Nanobody substitutions against a GNAT-family acetyltransferase

The target is an acetyltransferase (GNAT) family protein from Actinomycetes; the binder is a nanobody. Residues are numbered sequentially along each chain.

Target sequence: MADDWWGRPVLAIIPRLFLDHFHHTSLIAEGPEGMAGFLVGFPSPALPGEAYIHFVGVSPDARKSGLARTMYERFFDVARAHGRHVVKAVTAPVNETSIAFHRRMGFEVGGPVPGYNGLGTSLVTFTRTI

Starting nanobody sequence: QVQLQESGGGLVQAGGSLRLSCAASGRTSSIVEMGWFRQAPGKEREFVATVLIIGGFKVYADFVKGRFTLSRDNAKNMVYLQMNSLKPEDTAVYYCGAETVDTAGFFGGSSWYWGQGTQVTVSS

Predicted starting complex, target first:
């Protein structure tokens, strides 16, 4: 069901380890026809005050409903409840839709950061004080 | 103005169930999201579950999904939280919350309203 939202298996995108260990700070959304979205996020284990959004998915049927905005705002509530005041995320520089969405959500956009994960990859960074 | 009234809290043994209710009154046509948050002693208020009024999408903290079910009575501006398989760590004051928007839009133009809360205590 969720595996075909983007023409590829969702399980191949989200390592099971993240789901198994971070479900307490992650979100799931249900629509009338079943699962409509999810957000995988967590407080930083190493950096006090920070939390990260690893992945967010919204079904095509829910994309104009404001569901992505709602999941981000509820995750900000989760992050605050865990003593976090900064939320961060990253994306590829070619992902203009993600960049525009994060700007609308009040994130500051940085980078691209060359070699972020090594091997010549660059990532755009998002940072928001909450 | 929106006013929210919770009911249904109480004392229950672990493994038990409770159903919380929240009635909204006042300027309810401006509500865009409504649901439940909780606050345990010494902790910050945390998200539990909400429903988007347009579209009916329900958002849950993942750790309560499968145990808690949010439902809404559209005609009466009521939301309910059915809580099953309760654990001692679910002990908290549960607050009904509602987000409203003014004519200025979603970002920067919304306000949250809160009820007084209802105590849920789960004993082992």
């Amino acid at each position: 069901m969720a595996d075909d939202w983007w023409g590829r298996p969702v399980l191949a995108i989200i390592p099971r380890l993240f789901l198994d260990h971070f479900h307490h700070t992650s979100l799931i959304a249900e629509g009338p026809e079943g699962m409509a979205g999810f957000l995988v996020g967590f407080p930083s284990p190493a950096l006090p005050g920070e939390a990260y959004i690893h992945f967010v998915g919204v079904s095509p049927d829910a994309r104009k409903s404001g569901l992505a905005r709602t999941m981000y705002e509820r995750f900000f509530d989760v992050a605050r409840a865990h003593g976090r005041h900064v939320v961060k995320a990253v994306t590829a520089p070619v992902n203009e839709t993600s960049i525009a969405f994060h700007r609308r959500m009040g994130f500051e956009v940085g980078g691209p950061v060359p070699g972020y994960n090594g091997l010549g990859t660059s990532l755009v960074t998002f940072t928001r004080t909450i | 103005q929106v006013q929210l009234q919770e009911s249904g809290g109480g004392l229950v043994q672990a493994g038990g169930s409770l159903r919380l209710s929240c009635a909204a009154s006042g300027r309810t046509s401006s509500i865009v999201e409504m649901g439940w948050f909780r606050q345990a002693p010494g902790k910050e208020r945390e998200f539990v579950a909400t429903v988007l009024i347009i579209g009916g999408f329900k958002v849950y903290a993942d750790f309560v999904k499968g145990r808690f079910t949010l439902s809404r009575d559209n005609a009466k501006n009521m939301v309910y939280l059915q809580m099953n398989s309760l654990k001692p760590e679910d002990t908290a004051v549960y607050y009904c919350g509602a987000e409203t928007v003014d004519t200025a839009g979603f970002f920067g133009g919304s306000s949250w309203y809160w009820g007084q809360g209802t105590q849920v205590t789960v004993s082992s």

Structures and outcomes alike are computed: every change in binding described here is predicted, and none has been measured.

1. Problem: In CDR3 of the starting design, E99 forms a salt bridge with target R69 but sits near the like-charged target E73, while W112 packs on target R74. What happens with E99→I + W112→Y? Solution: This variant is a better predicted binder and becomes the running best. I99 makes only slight contact with target R74, whereas Y112 hydrogen-bonds to target R74 and D77 and packs on D77. A polar aromatic plausibly suits this charged pair, but the two substitutions arrive together, so neither can claim the gain.

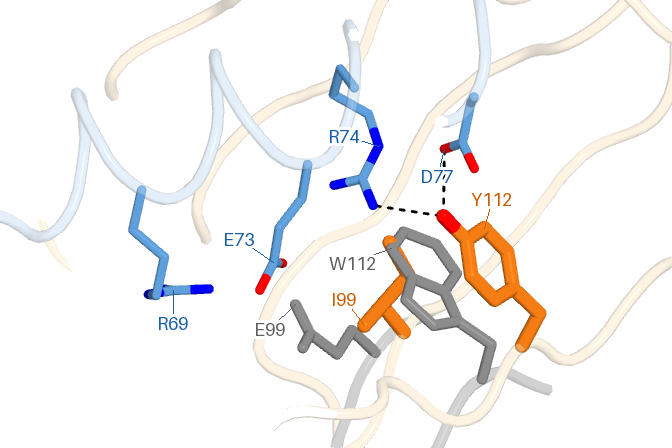
E99→I + W112→Y beside target R69, E73, R74 and D77, with old side chains gray, new ones orange and target residues blue. Here and below, any dashes link polar atoms that lie close in one sampled model; the text counts only contacts that most of the models share.

2. Problem: Y112 in CDR3 now hydrogen-bonds to target R74 and D77. Does the ring alone suffice, as in Y112→F? Solution: Predicted binding is reduced, and the running best stays as it was. F112 keeps only light contact with R74 and D77, and a backbone hydrogen bond between the binder's F63 and target H23 also disappears. The likely reason is the missing hydroxyl, since phenylalanine's side chain cannot hydrogen-bond to these charged residues.

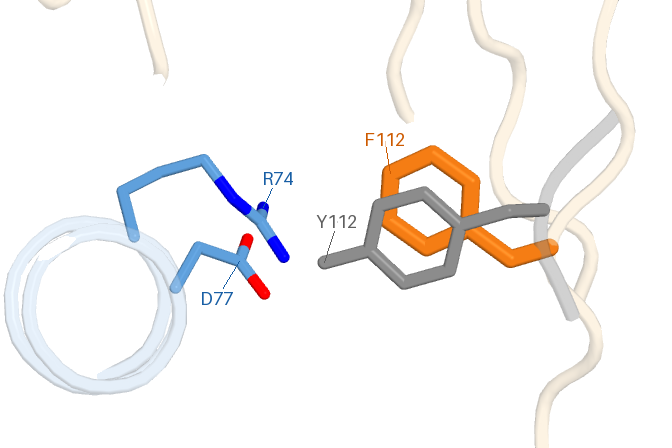
Y112→F beside target R74 and D77.

3. Problem: I99, in CDR3, lightly touches target R74. How does its isomer fare there, in I99→L? Solution: A large predicted loss follows, and the substitution is dropped. L99 has no steady target contact. Elsewhere, the binder's F63 loses its contacts with target H23 and H24, and D62 trades its packing on target S26 for a hydrogen bond to H23. Leucine is as greasy as isoleucine, so side-chain shape may matter, though the contacts do not fully explain so large a drop.

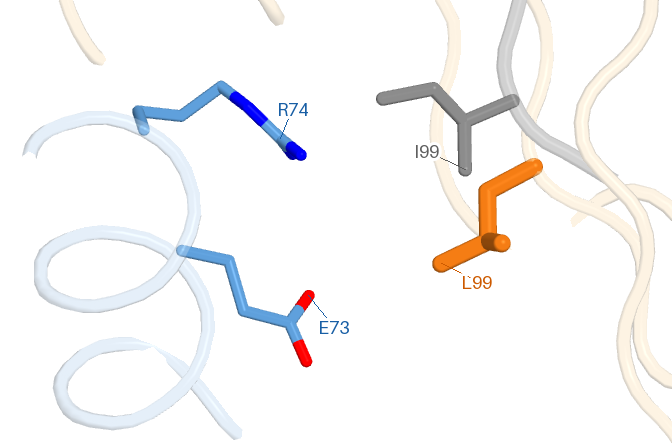
I99→L beside target E73 and R74.

4. Problem: E33 in CDR1 forms a salt bridge with R74 on a target helix. Can a shorter acid do the same job, as in E33→D? Solution: It is a poorer predicted binder, so E33 remains. D33 keeps the salt bridge and packs on target T70, and the binder's T50 and G97 gain hydrogen bonds to R74. Yet F57 loses its packing on target L67, and contacts from D62 and F63 to the target's S26 and H23 go too. The shorter side chain may hold the charge less favorably, at a cost to the surrounding fit.

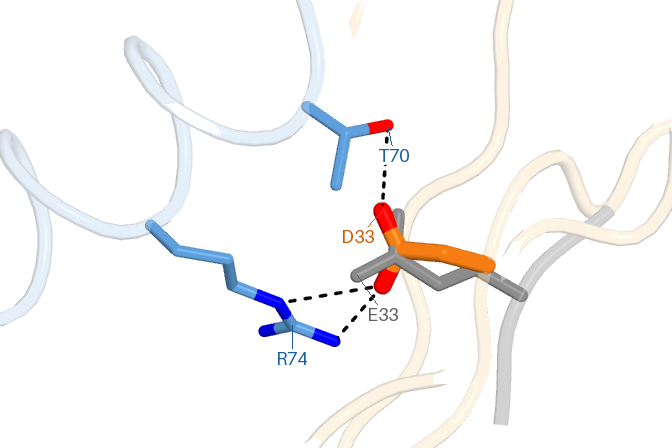
E33→D beside target T70 and R74.

5. Problem: The same CDR1 residue, E33, pairs its negative charge with target R74. What if a small, neutral, polar side chain takes over, as in E33→T? Solution: Predicted binding is strongly reduced, and the running best is kept. The model gives no trustworthy pose for T33, so its new contacts cannot be read. Threonine has no charge to offer the arginine, which probably accounts for much of the loss.

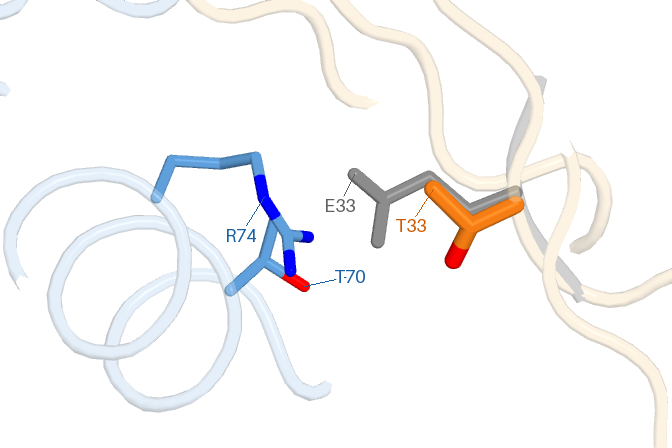
E33→T near target T70 and R74, with the variant laid onto the earlier design's pose.

6. Problem: Two CDR2 residues cover a greasy patch: L52 packs on target L67 and T70, and F57 on target G31, A36, A62, S65 and L67. What does L52→V + F57→E do? Solution: The variant is a far poorer predicted binder and is not carried forward. No reliable placement emerges for either new side chain. A charged glutamate is probably ill-suited to the nonpolar surface under F57, but the pair is tested jointly, so the loss cannot be divided between them.

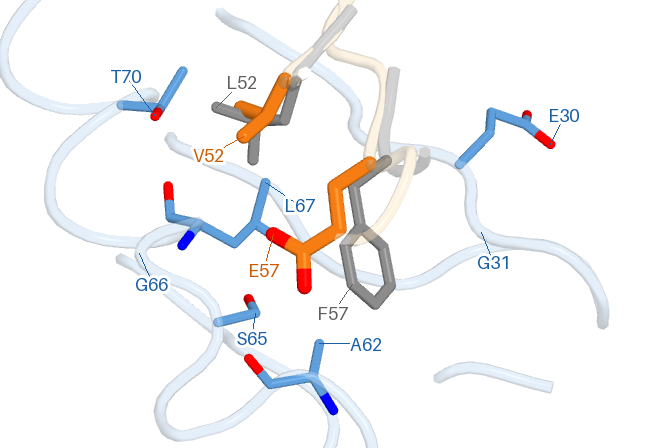
L52→V + F57→E near target E30, G31, A62, S65, G66, L67 and T70, with the variant laid onto the earlier design's pose.

7. Problem: T50 in CDR2 packs on target R74. Would a larger, greasy side chain serve better, as in T50→L? Solution: There is a large predicted loss, and T50 stays. L50 still packs on R74, while the binder's E33 picks up contacts with target T70 and D62 packs on target I28. More contact does not mean better predicted binding here; perhaps a nonpolar side chain is a poor companion for the charged arginine.

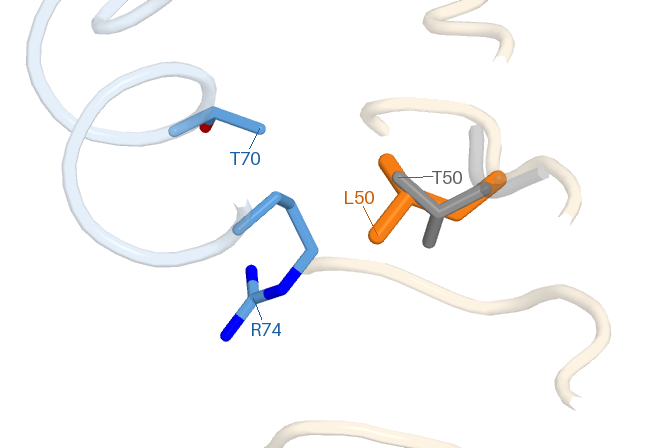
T50→L beside target T70 and R74.

8. Problem: K58, in CDR2, pairs backbone to backbone with E30 on a target strand. Since that hydrogen bond does not depend on the side chain, is K58→L harmless? Solution: It is not: the variant is a poorer predicted binder, and K58 is retained. L58 keeps the backbone bond to E30, but the one between the binder's F63 and target H23 is lost. Losing a positive charge near an acidic residue may also count, though no side-chain contact is seen to prove it.

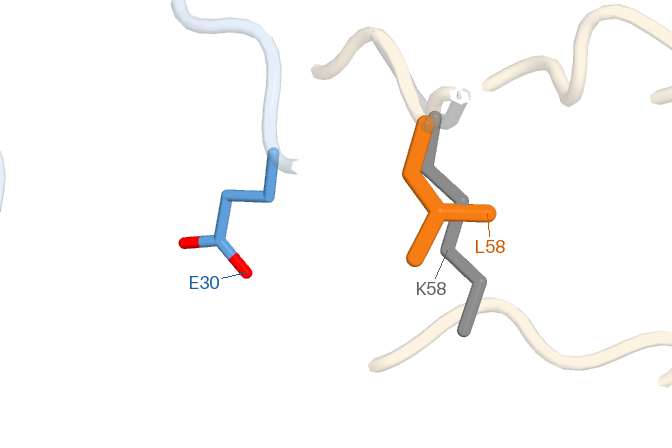
K58→L beside target E30.

9. Problem: F107 lies in CDR3 without any steady target contact. What follows from removing its bulky ring, as in F107→G? Solution: Predicted binding is improved, and this variant becomes the running best, now carrying G107. The new residue has no steady target contact either, so the contacts do not explain the gain. One possibility is that glycine, lacking a side chain, lets the loop settle more easily.

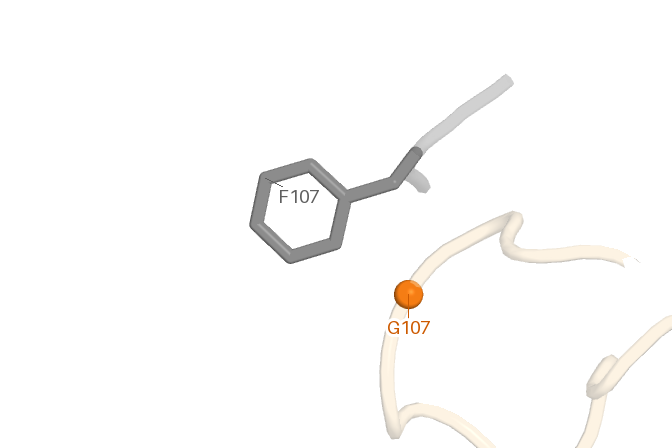
F107→G, with the old binder laid onto the new pose and no target residue close enough to be drawn.

10. Problem: F57 in CDR2 packs on target G31, A36, A62, S65 and L67. Can a smaller, branched, greasy residue fill its place, as in F57→I? Solution: The result is a predicted loss, and F57 stays in the running best. I57 still packs on A36, A62 and L67 but no longer on G31 or S65, and the neighboring binder residue V59 loses its packing on target M71. The smaller side chain probably covers too little of the patch.

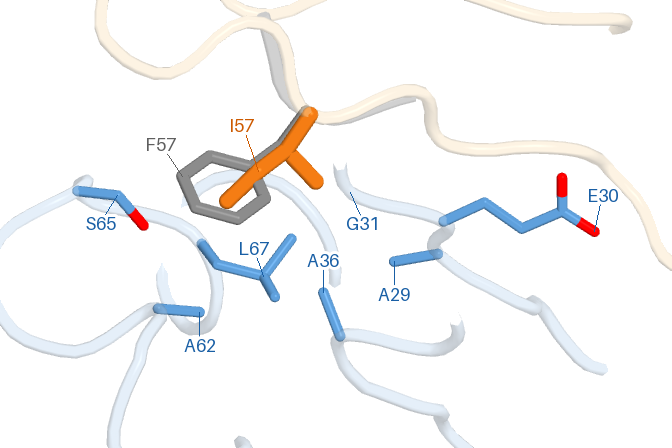
F57→I beside target A29, E30, G31, A36, A62, S65 and L67.

11. Problem: E33 in CDR1 now packs on target R74 as well as forming a salt bridge with it, and lies near the like-charged target E73. Could an aromatic ring replace the acid, as in E33→Y? Solution: This is a far poorer predicted binder, and the acid is kept. The new tyrosine has no dependable pose. Bulk and a hydroxyl probably cannot make up for the lost negative charge opposite the arginine.

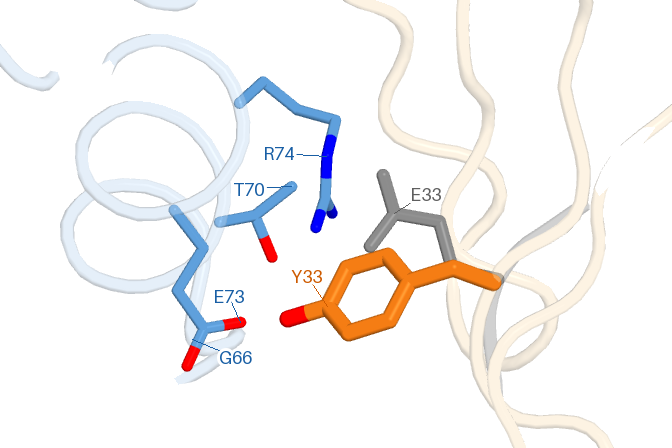
E33→Y near target G66, T70, E73 and R74, with the variant laid onto the earlier design's pose.

12. Problem: What happens when E33→Q + K58→V removes a charge from each of CDR1 and CDR2? E33 holds the salt bridge with target R74, and K58 the backbone hydrogen bond with target E30. Solution: Predicted binding falls steeply, and neither substitution is adopted. Neither new residue can be placed with confidence. Loss of the salt bridge is a likely contributor, but this variant alone cannot say how much each change costs.

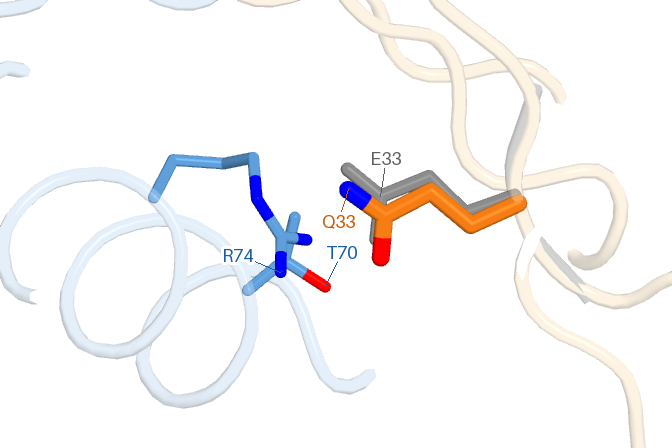
E33→Q + K58→V near target T70 and R74, with the variant laid onto the earlier design's pose.

13. Problem: With G107 now in the loop, Y112 still packs on target D77 and hydrogen-bonds to target R74 and D77. Does Y112→F behave differently in this setting? Solution: The variant is again a poorer predicted binder, and Y112 is kept. F112 only grazes R74; the binder's T50 gains packing on that arginine while E33 loses its own. As before, the absent hydroxyl is the simplest explanation.

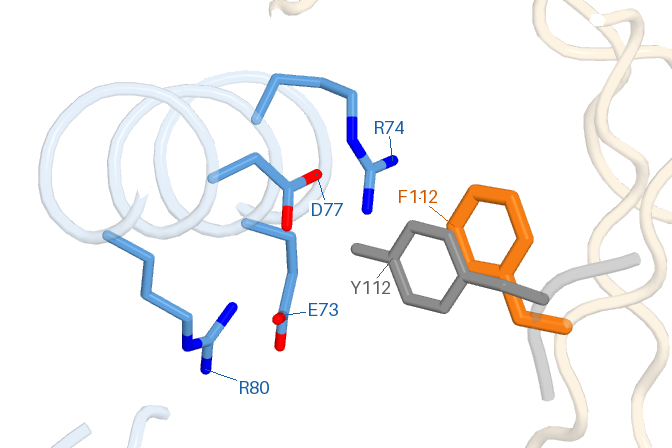
Y112→F beside target E73, R74, D77 and R80.

14. Problem: Taken by itself, how does E33→Q fare, when glutamine closely matches glutamate in size but is neutral, and E33 forms a salt bridge with target R74? Solution: A large predicted loss results, and E33 remains in the running best. Again the pose is too uncertain to yield contacts. Because size barely changes, the missing charge is the probable cause, and this substitution alone is enough to do the damage.

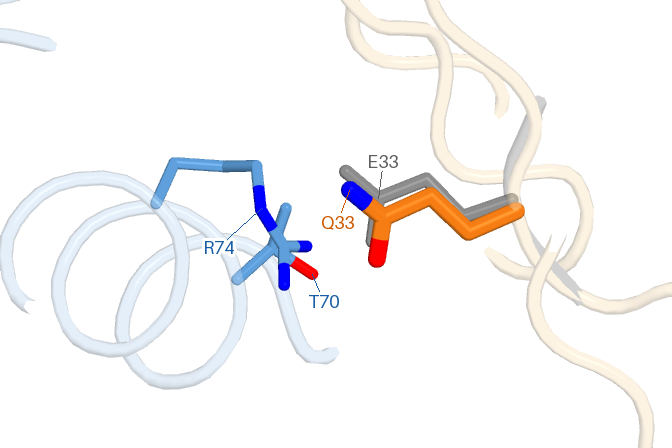
E33→Q near target T70 and R74, with the variant laid onto the earlier design's pose.

15. Problem: A104 in CDR3 has no steady target contact. What does a long, positively charged side chain do there, as in A104→R? Solution: It makes a better predicted binder and becomes the running best. R104 lies near target R69, a like charge that should not help in itself. The binder's T50 gains packing on target R74 while E33 loses its packing there, so the contacts leave the gain unexplained.

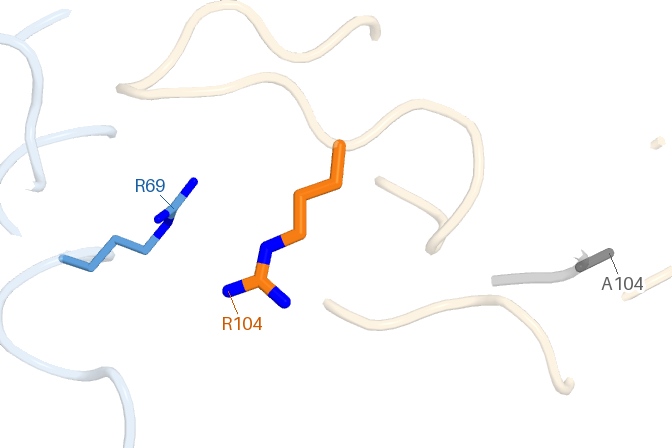
A104→R beside target R69, with the old binder laid onto the new pose.

16. Problem: T50 in CDR2 packs on target R74, and the backbone of G107 in CDR3 now hydrogen-bonds to target R128. What does T50→S + G107→Q change? Solution: Predicted binding is reduced, and both residues stay as they were. S50 has only faint contact with R74, and Q107 has no steady contact at all, though the binder's E33 regains packing on R74. The smaller serine and the bulkier glutamine may each contribute; the variant does not separate them.

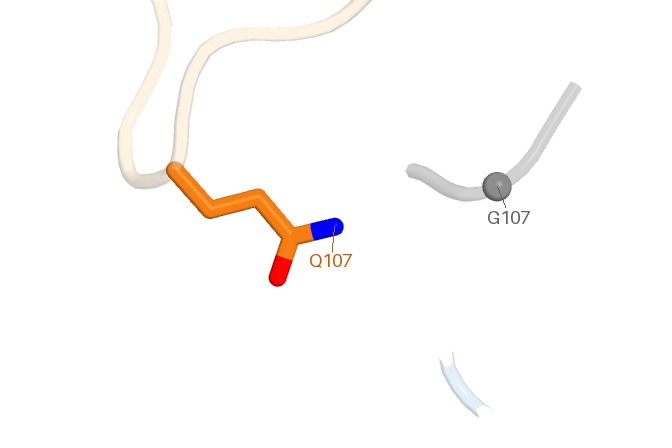
T50→S + G107→Q, with the old binder laid onto the new pose and no target residue close enough to be drawn.

17. Problem: F57 in CDR2 still spans target G31, A36, A62, S65 and L67. With R104 now present, how is F57→I tolerated? Solution: Poorly: it is a far poorer predicted binder, and F57 stays. I57 packs only on A36 and L67. The binder's T50 and V59 lose their packing on target R74 and M71, while S110 gains a hydrogen bond to target E73. Reduced coverage by the smaller side chain is again the likely reason.

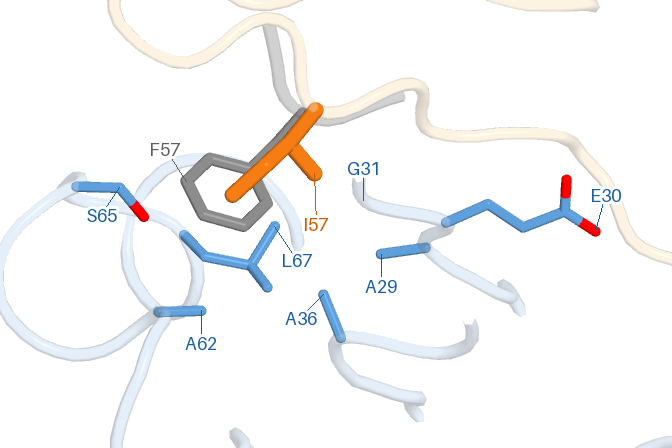
F57→I beside target A29, E30, G31, A36, A62, S65 and L67.

The overall best is the running best after A104→R. It carries E99→I, W112→Y, F107→G and A104→R, and is a far better predicted binder than the starting design.

Final nanobody sequence: QVQLQESGGGLVQAGGSLRLSCAASGRTSSIVEMGWFRQAPGKEREFVATVLIIGGFKVYADFVKGRFTLSRDNAKNMVYLQMNSLKPEDTAVYYCGAITVDTRGFGGGSSYYWGQGTQVTVSS

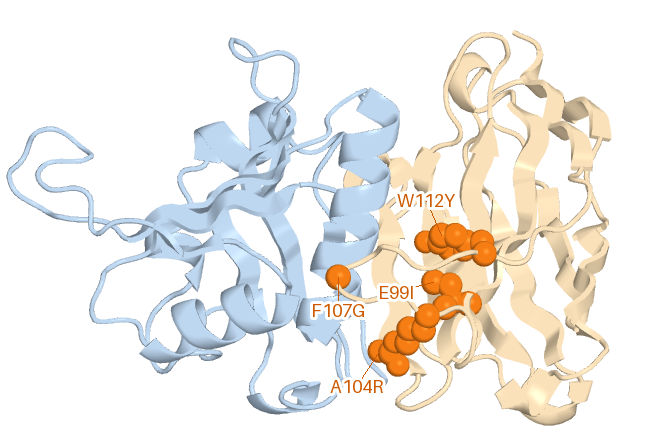
The whole final complex, with the target pale blue, the binder pale orange and the side chains that differ from the start shown as orange spheres.

What does this target want from a binder? The predictions favor a negative charge on CDR1 facing target R74, and glutamate at position 33 in particular: aspartate is poorer, and the neutral threonine, tyrosine and glutamine are far poorer. In CDR2, position 57 wants a broad aromatic over the patch formed by G31, A36, A62, S65 and L67, since isoleucine loses both times. Position 50 favors threonine over leucine; serine is tested only alongside another change. Lysine is favored over leucine at 58, even though the backbone bond to E30 survives the swap. In CDR3, position 112 wants a ring with a hydroxyl near R74 and D77, and isoleucine at 99 is preferred to leucine. Glycine at 107 and arginine at 104 help for reasons the contacts do not show. The things to avoid are neutral residues at 33, a smaller side chain at 57, and the assumption that added contacts must mean stronger predicted binding.